User: The chosen face of this target is awkward. Its strands set small greasy side chains beside arginines, an aspartate and a run of serines and threonines, so a binder needs oily surface and polar partners in the right places. The target is a DOMON-like domain-containing protein from Sphingomicrobium, perhaps only one domain of it, and the binder is a nanobody. Residues are numbered sequentially along each chain.
Target: MPIALTAHPDHPTDAVRGISVDLRGDEEGVALAYHLDGDLDRIKLPEMGTLRREDRLWRSTCFEMFLRHGNVGYREYNFAPDGRWSAYRFGSYRHARSNLPNRCSIVTARVEDGYTLSARVMGQGLAGHDIGLSVIVEEQDGTKSFWAVKHPPGKADFHNEACFALSGDDY
Starting nanobody: QVQLQESGGGLVQAGGSLRLSCAASGSDFGIYAWTWYRQAPGKQREWVATMLIFFFPRYASSVEGRFTLSRDNAKNTVYLQMNSLKPEDTAVYYCNLKQPQGDYWGQGTQVTVSS

Folding the sequences together gives this model.
Amino acid sequence: MPIALTAHPDHPTDAVRGISVDLRGDEEGVALAYHLDGDLDRIKLPEMGTLRREDRLWRSTCFEMFLRHGNVGYREYNFAPDGRWSAYRFGSYRHARSNLPNRCSIVTARVEDGYTLSARVMGQGLAGHDIGLSVIVEEQDGTKSFWAVKHPPGKADFHNEACFALSGDDY
Amino acid sequence: QVQLQESGGGLVQAGGSLRLSCAASGSDFGIYAWTWYRQAPGKQREWVATMLIFFFPRYASSVEGRFTLSRDNAKNTVYLQMNSLKPEDTAVYYCNLKQPQGDYWGQGTQVTVSS
Repeated sequence: MPIALTAHPDHPTDAVRGISVDLRGDEEGVALAYHLDGDLDRIKLPEMGTLRREDRLWRSTCFEMFLRHGNVGYREYNFAPDGRWSAYRFGSYRHARSNLPNRCSIVTARVEDGYTLSARVMGQGLAGHDIGLSVIVEEQDGTKSFWAVKHPPGKADFHNEACFALSGDDY
Repeated sequence: QVQLQESGGGLVQAGGSLRLSCAASGSDFGIYAWTWYRQAPGKQREWVATMLIFFFPRYASSVEGRFTLSRDNAKNTVYLQMNSLKPEDTAVYYCNLKQPQGDYWGQGTQVTVSS
């Protein structure tokens, strides 16, 4: 079954009815499919362009995976609707960011009342990792909503360890 | 350059079955989305079903339980098995393959369901 994401209550939306994620690991890497159900004309979902690494993807609609192995640092992967992606390692909470060598690929599709972004992260395993899944949705009017498996108390914060609510051994 | 060839369309009575095929050539298959769309005369193109690599297919509500999307990896071909066909399923069916490097379409195959 797809993993359901929950909208952060401080950032309500009526443009997005729901977001769910399919996740799978294999010998070559991780595959993800993010399914967004909503009024797509109200959401910033630019068409697929050239795959490339780029920073600051969180400024608009952005699909994300966080991974933690052990208790030191974590990884963040970001995927944008237009094919931009990023892959980071953090040495500690929001600190000591550097680029990972992992390559990402993206494909997108529009379906009945929904949108799917499928991503592949080469060379990444899931076994032994805690996993966070999240999406930032920006609407055409600039409104943002923040979706995660689990939110910490207070502000939306996908880097919070409480968000790493899934076990990679289950995928 | 990927090229798609649909086949399997035709005339069938209501309640009958057809299997559509979409064969890809010139493949460079990494991540992908394989989609069937359909378009009846005078209507907008309608999504039918999508298969993502690694995951189970998803279907439009109007066809769920009646249509099944599958892939033969050795032949680089997807199949749309259409059961319990209804007159409203009458349309030209188009195969679409999306990959990071391109968005490819077949020429379409006609399905006509008589009442």
What does the starting interface look like?

Advisor: In the model, the second binding loop (CDR2) does most of the work. Binder Phe55 covers target Asp22, Leu23, Arg24, Ala31, Leu32 and Ala33, while Phe54 lies on Ala31 and Arg120 and its backbone hydrogen-bonds to Arg24. Ile31 in the first loop (CDR1) meets Ser105, Val107, Ser118, Ala119 and Arg120. Pro100 in the third (CDR3) touches Leu51. Every structure here is computed, and each change in binding is a prediction, not a measurement; whether any design really binds is unknown.

User: Step one enlarges one CDR2 aromatic and adds a hydroxyl to its neighbour: Phe55→Trp/Phe56→Tyr. Phe56 has no lasting target contact. What happens?

Advisor: The predicted effect is strongly negative, and the current lead remains the starting design. The model gives no reliable placement for the new complex, so there are no new contacts to explain the loss, and the two replacements can't be separated.

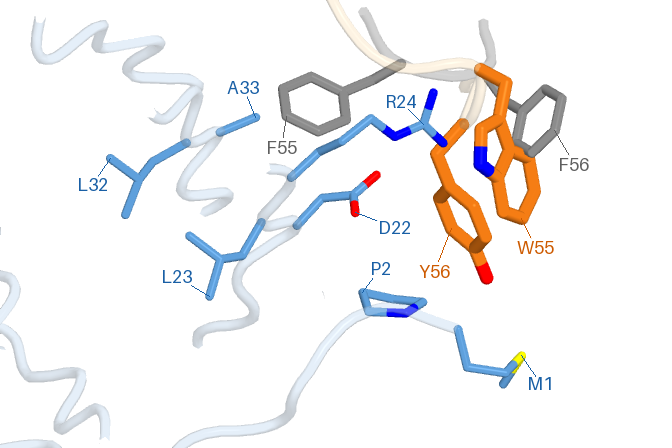
Close-up of Phe55→Trp/Phe56→Tyr, old side chains gray, new ones orange and target residues blue, including Leu23, Arg24 and Leu32. Throughout, dashed lines are the polar contacts of just the one model drawn; some don't hold up in repeat predictions, and the text doesn't count them.

User: Step two is Tyr32→Ile/Phe55→Leu/Arg58→Tyr. Tyr32, in CDR1, only grazes target Val107, and Arg58, in CDR2, lies against His35. How does this set fare?

Advisor: It is predicted to be severely damaging, so none of it is kept. Again the pose is too uncertain to read contacts from. Leucine is smaller than phenylalanine and not aromatic, which may cost cover over the Leu32 region, but the other two replacements could matter as much.

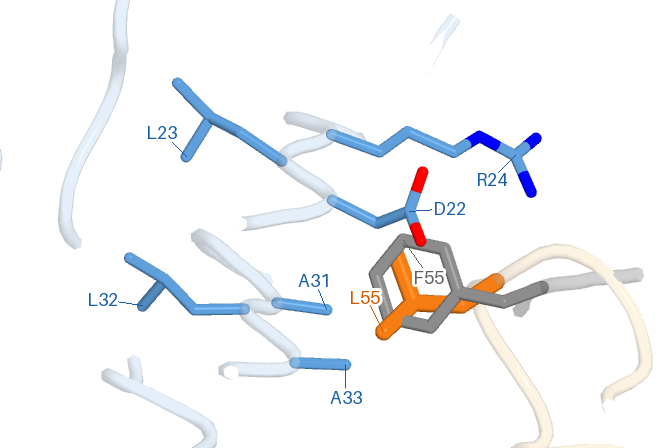
Close-up of Phe55→Leu beside target Asp22, Arg24, Ala31, Leu32 and Ala33.

User: Step three reshapes a greasy CDR2 side chain without shrinking it, in Leu52→Ile/Phe56→Tyr. Leu52 starts against target Thr116 and Ser118. Does the shape matter?

Advisor: Predicted binding is essentially unchanged, and the current lead stays as it is. Ile52 keeps Thr116, swaps Ser118 for Ala33, and Tyr56 still finds no lasting partner. Elsewhere, Lys98 gains Ala109 while Phe54 loses Arg120. One greasy side chain replaces another of equal size, which probably explains the small effect.

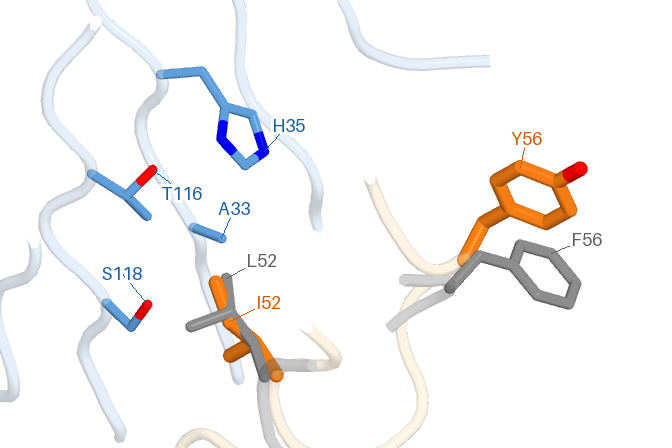
Close-up of Leu52→Ile/Phe56→Tyr with target Ala33, His35, Thr116 and Ser118.

User: Step four is Ile31→His/Gln101→Gly. Ile31 sits among serines, and Gln101, in CDR3, has no steady contact. What does the polar ring do?

Advisor: Predicted binding is improved, and both replacements enter the current lead. His31 hydrogen-bonds to target Ser105 and Ser118 while still touching Val107 and Ala119. Gly101 just reaches Gly49, and binder Tyr37 gains a hydrogen bond to the backbone of Arg110. A side chain that can pair with serines plausibly suits this spot better than a purely greasy one, though Gly101 may share the credit.

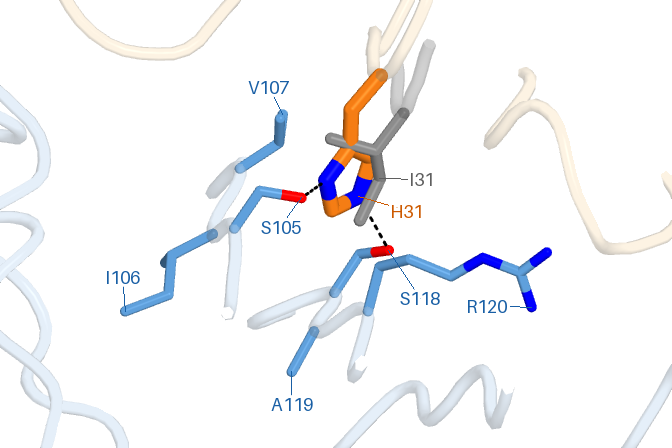
Close-up of Ile31→His among target Ser105, Ile106, Val107, Ser118, Ala119 and Arg120.

User: Step five is Tyr32→Arg/Phe55→Tyr/Gln99→Lys. Gln99, in CDR3, only brushes Val107. Does a hydroxyl on the ring at 55 find a use?

Advisor: It finds one, yet the set brings a large predicted loss and is dropped. Tyr55 hydrogen-bonds to target Asp26 but keeps only Arg24 and Ala31 of its earlier contacts. The whole pose shifts, and His31 loses Ser105. The new polar bond probably doesn't repay the lost greasy contact, although the two added positive charges could also contribute.

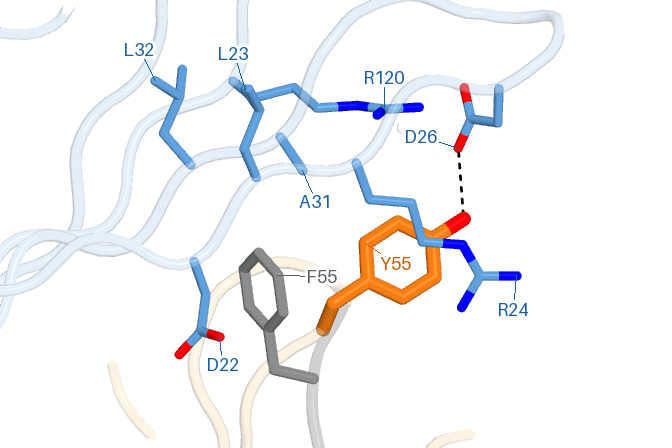
Close-up of Phe55→Tyr with target Asp22, Arg24, Asp26, Ala31 and Arg120.

User: Step six is Thr50→Tyr/Phe54→Glu/Phe55→Met. Thr50, in CDR2, lies near Ala109 and Val111. Could Glu54 pair with the arginines?

Advisor: Not in this model: the predicted effect is strongly negative, and the current lead stands. Glu54 has no steady contact, and the backbone bond to Arg24 goes too. Met55 keeps only Arg24. Tyr50 does reach Val111 and Thr116, but the pose shifts and His31 again loses its bond to Ser105. Losing both aromatic rings is a likely cause, though Tyr50 can't be cleared.

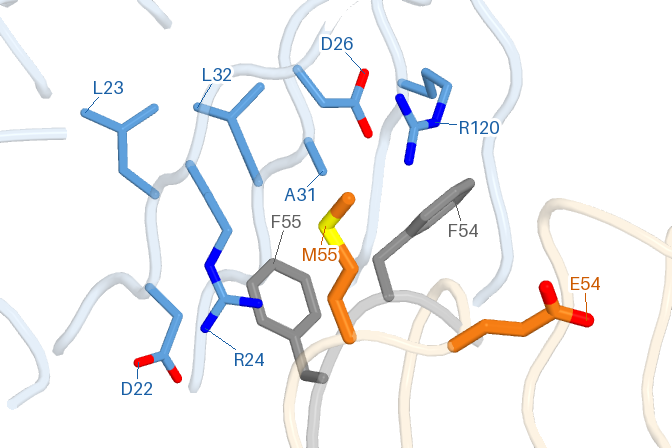
Close-up of Phe54→Glu/Phe55→Met near target Asp22, Arg24, Ala31, Leu32 and Arg120.

User: Step seven works mostly off the contact surface: Asp28→Ile/Tyr32→Asn/Phe56→Tyr. Asp28, in CDR1, touches nothing on the target. Is there any effect?

Advisor: There is a predicted gain, and all three replacements join the current lead. The contacts hardly explain it: Ile28 and Tyr56 still lack steady partners, Asn32 only grazes Val107, and the one addition is Leu52 meeting Thr116. No single replacement can be credited.

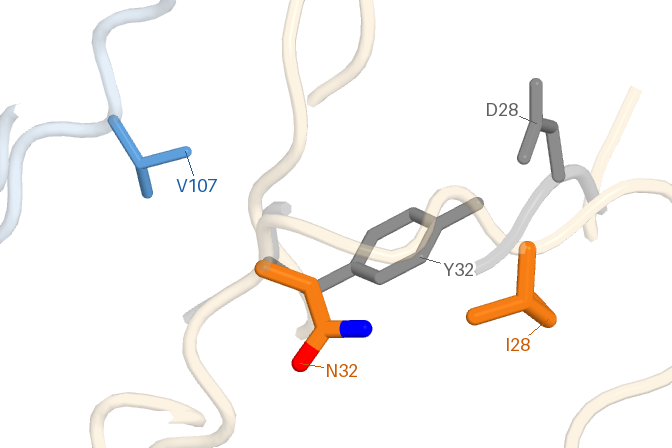
Close-up of Asp28→Ile/Tyr32→Asn with target Val107.

User: Step eight is Phe54→Tyr/Phe55→Gly/Pro100→Asn. Pro100 now touches both Leu51 and Val107. Can Tyr54 carry the loop alone?

Advisor: The set is predicted to be highly damaging, and the current lead is kept. Tyr54 holds Arg24, Ala31 and Arg120 and adds a hydrogen bond to Arg120. But Gly55, with no side chain, is left with a faint touch on Asp22, and Asn100 loses Val107. The emptied greasy patch is the likeliest reason.

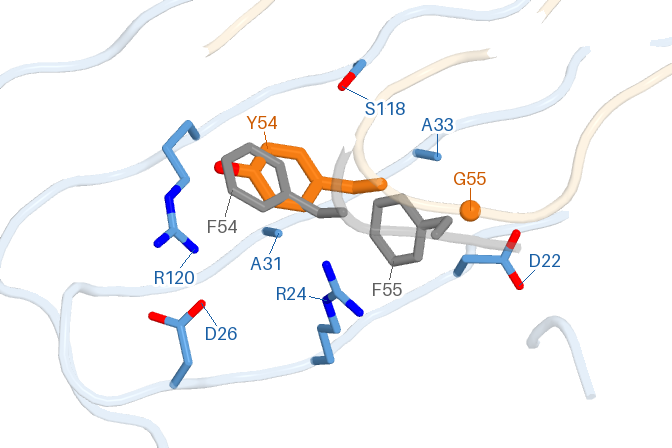
Close-up of Phe54→Tyr/Phe55→Gly with target Asp22, Arg24, Ala31, Ala33 and Arg120.

User: Step nine is His31→Leu/Phe54→Asp/Phe55→Trp. Here an acid faces two arginines directly. Does charge pairing pay?

Advisor: Even with the pairing, a large loss is predicted, and nothing is carried forward. Asp54 forms salt bridges with target Arg24 and Arg120, and Trp55 covers the whole patch from Asp22 to Ala33. Leu31, however, can't hydrogen-bond to Ser105 and Ser118 as His31 does. That missing polarity may weigh heavily, as may the lost ring at 54.

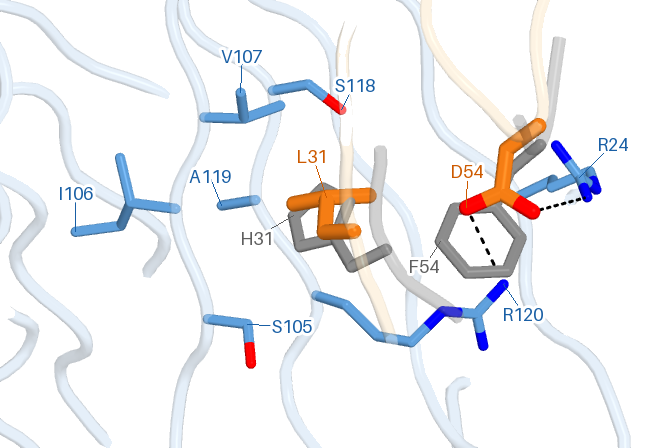
Close-up of His31→Leu/Phe54→Asp with target Arg24, Ser105, Ser118 and Arg120.

User: Step ten keeps two of those and makes position 54 neutral: His31→Leu/Phe54→Asn/Phe55→Trp. Does removing the charge help?

Advisor: No rescue appears; predicted binding is again much reduced, and the current lead is unchanged. Leu31 lacks the serine hydrogen bonds, Asn54 merely brushes Arg24, and Trp55 reaches only Asp22, Ala31 and Leu32. Small, polar Asn54 probably replaces the phenylalanine's contacts poorly, but its share can't be split from Leu31's.

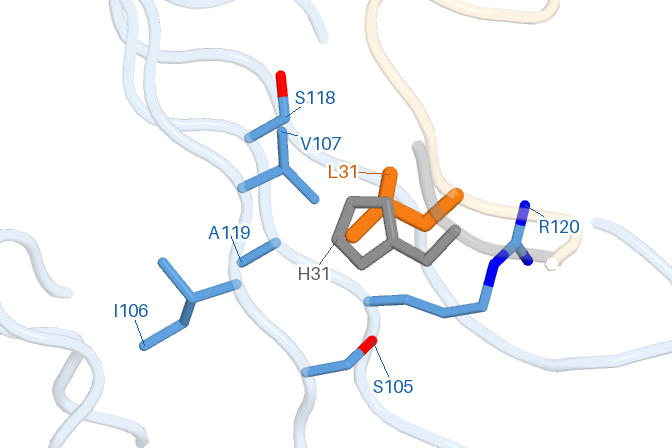
Close-up of His31→Leu with target Ser105, Ile106, Val107, Ser118 and Ala119.

User: Step eleven is Asn32→Met/Leu52→Ile/Phe55→Leu, all greasy choices. Is greasiness enough at 55?

Advisor: Apparently not: this is a large predicted loss, and the set is discarded. Ile52 keeps Thr116 and Ser118, and Met32 still only skims Val107. Leu55 retains just Ala33, probably because it is too small to span the patch. As in step two, though, leucine comes with other replacements.

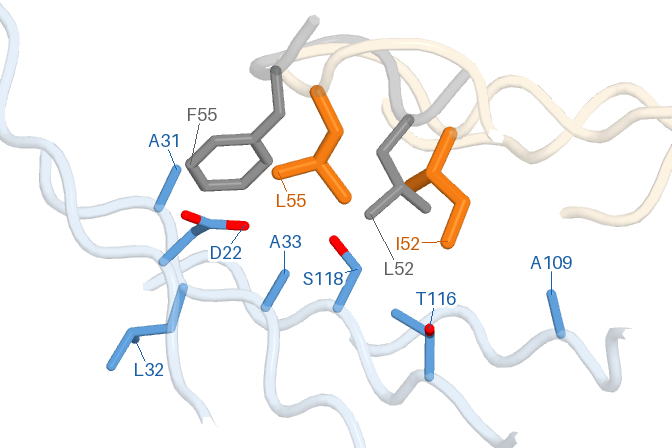
Close-up of Leu52→Ile/Phe55→Leu with target Asp22, Leu32, Ala33, Thr116 and Ser118.

User: Step twelve leaves both aromatics alone: Thr50→Lys/Leu52→Met/Gly101→Arg. What do longer side chains do around them?

Advisor: They are predicted to be very damaging together, so the current lead holds. Lys50 gains a hydrogen bond to Thr116, Met52 keeps Thr116 and Ser118, and Phe55 even adds Leu23. Against that, Arg101 loses the light touch on Gly49, and Tyr37 loses its bond to Arg110. These contacts don't account for so large a drop.

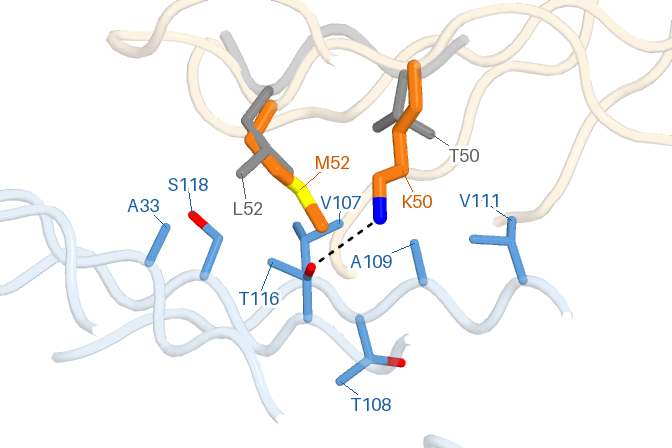
Close-up of Thr50→Lys/Leu52→Met with target Val107, Ala109, Val111, Thr116 and Ser118.

User: Step thirteen is Asn32→Arg/Phe54→Gln/Phe55→Asp, which removes both aromatics. Can polar groups hold this region?

Advisor: The predicted effect is strongly negative, and all three are rejected. Asp55 has no steady contact, Gln54 barely meets Arg24, and Arg32 stays at the edge of Val107. A small charged side chain is a poor match for Ala31, Leu32 and Ala33, which probably accounts for much of the loss.

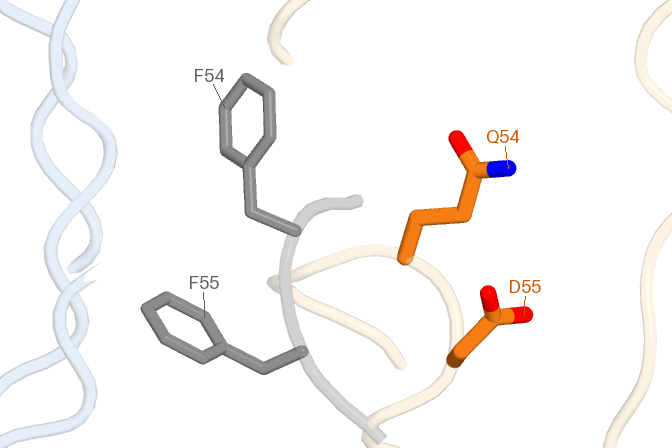
Close-up of Phe54→Gln/Phe55→Asp, with the old binder laid onto the new pose and no target residue close enough to be drawn.

User: Step fourteen is Leu52→Ile/Ile53→Gly/Phe55→Trp. Ile53, in CDR2, has no steady contact. Does tryptophan behave differently in this company?

Advisor: It does: the set is predicted to be advantageous, and all three replacements enter the current lead. Trp55 covers Asp22, Leu23, Arg24, Ala31, Leu32 and Ala33. Ile52 now reaches Val107, Thr108 and Ala109 as well as Thr116 and Ser118, and Gly101 forms a backbone-to-backbone hydrogen bond with Gly49. Tyr37 loses its bond to Arg110, so the gain has a cost. Small, flexible Gly53 may let the loop settle around the larger ring, but no variant isolates it.

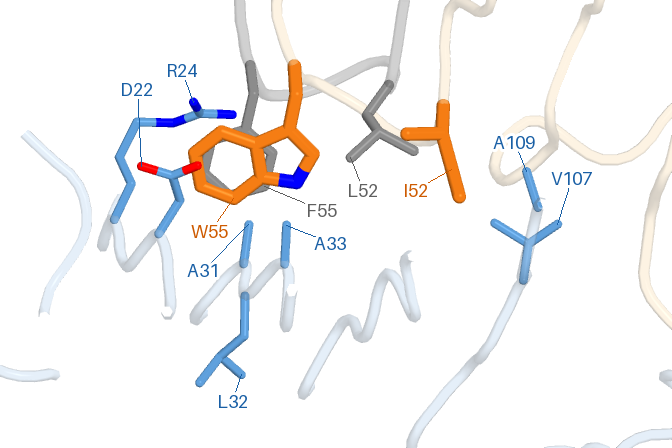
Close-up of Leu52→Ile/Phe55→Trp with target Asp22, Arg24, Leu32, Val107 and Ala109.

User: Step fifteen is Asn32→Tyr/Gly53→Phe/Gly101→Pro. Can another aromatic at 53 add to the surface?

Advisor: It adds contact, but predicted binding is reduced, and the current lead stays. Phe53 meets Arg120, and Trp55 gains a hydrogen bond to Ser118. Meanwhile Ile52 loses Val107 and Thr108, and Pro101 loses the backbone bond to Gly49. Proline's limited capacity for backbone hydrogen bonding fits that last change, though Phe53 may also disturb the loop.

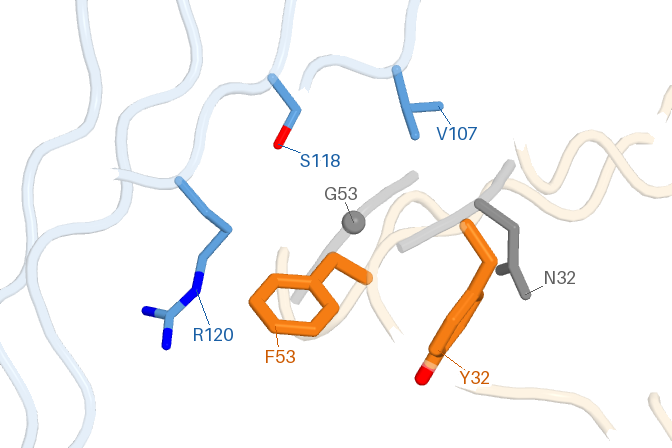
Close-up of Asn32→Tyr/Gly53→Phe with target Val107, Ser118 and Arg120.

User: Which design is best overall, then?

Advisor: The lead from step fourteen, with a large predicted gain over the start and a confidently modelled interface.
Best design: QVQLQESGGGLVQAGGSLRLSCAASGSIFGHNAWTWYRQAPGKQREWVATMIGFWYPRYASSVEGRFTLSRDNAKNTVYLQMNSLKPEDTAVYYCNLKQPGGDYWGQGTQVTVSS

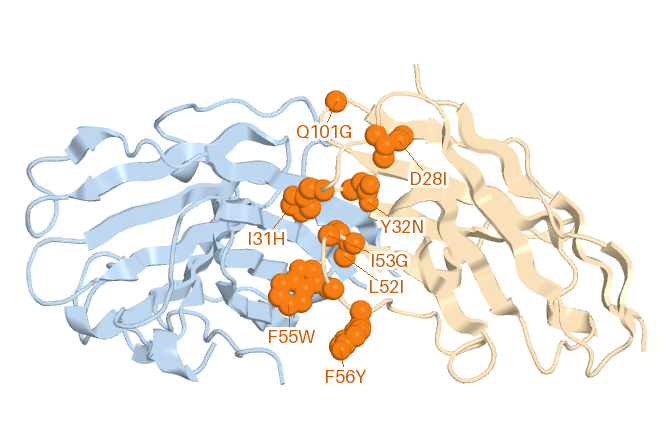
The whole final complex, target pale blue and binder pale orange, with side chains that differ from the start as orange spheres.

User: What does this target want from a binder?

Advisor: The predictions favor a broad aromatic at 55 over the Asp22-to-Ala33 patch. Tyrosine, leucine, methionine, glycine and aspartate there all sit in losing sets. Tryptophan wins only alongside Ile52 and Gly53, so its setting matters.

They also favor phenylalanine at 54, against Arg24 and Arg120; every substitute loses, but always with position 55 changed too. At 31, histidine suits the serines, while leucine appears only in losing sets. Position 52 wants a greasy, branched side chain such as isoleucine, which is no cure for a poor residue at 55.

Around these, keep glycine at 53 and 101, Pro100 against Met48 and Leu51, Thr50 near Val111, and Arg58, which bonds to His35 and Thr116. Avoid trading the aromatics for charge, even where a salt bridge forms, and avoid bulk or proline at 101. Most of these replacements were tried together, so each lesson is a lead to test singly.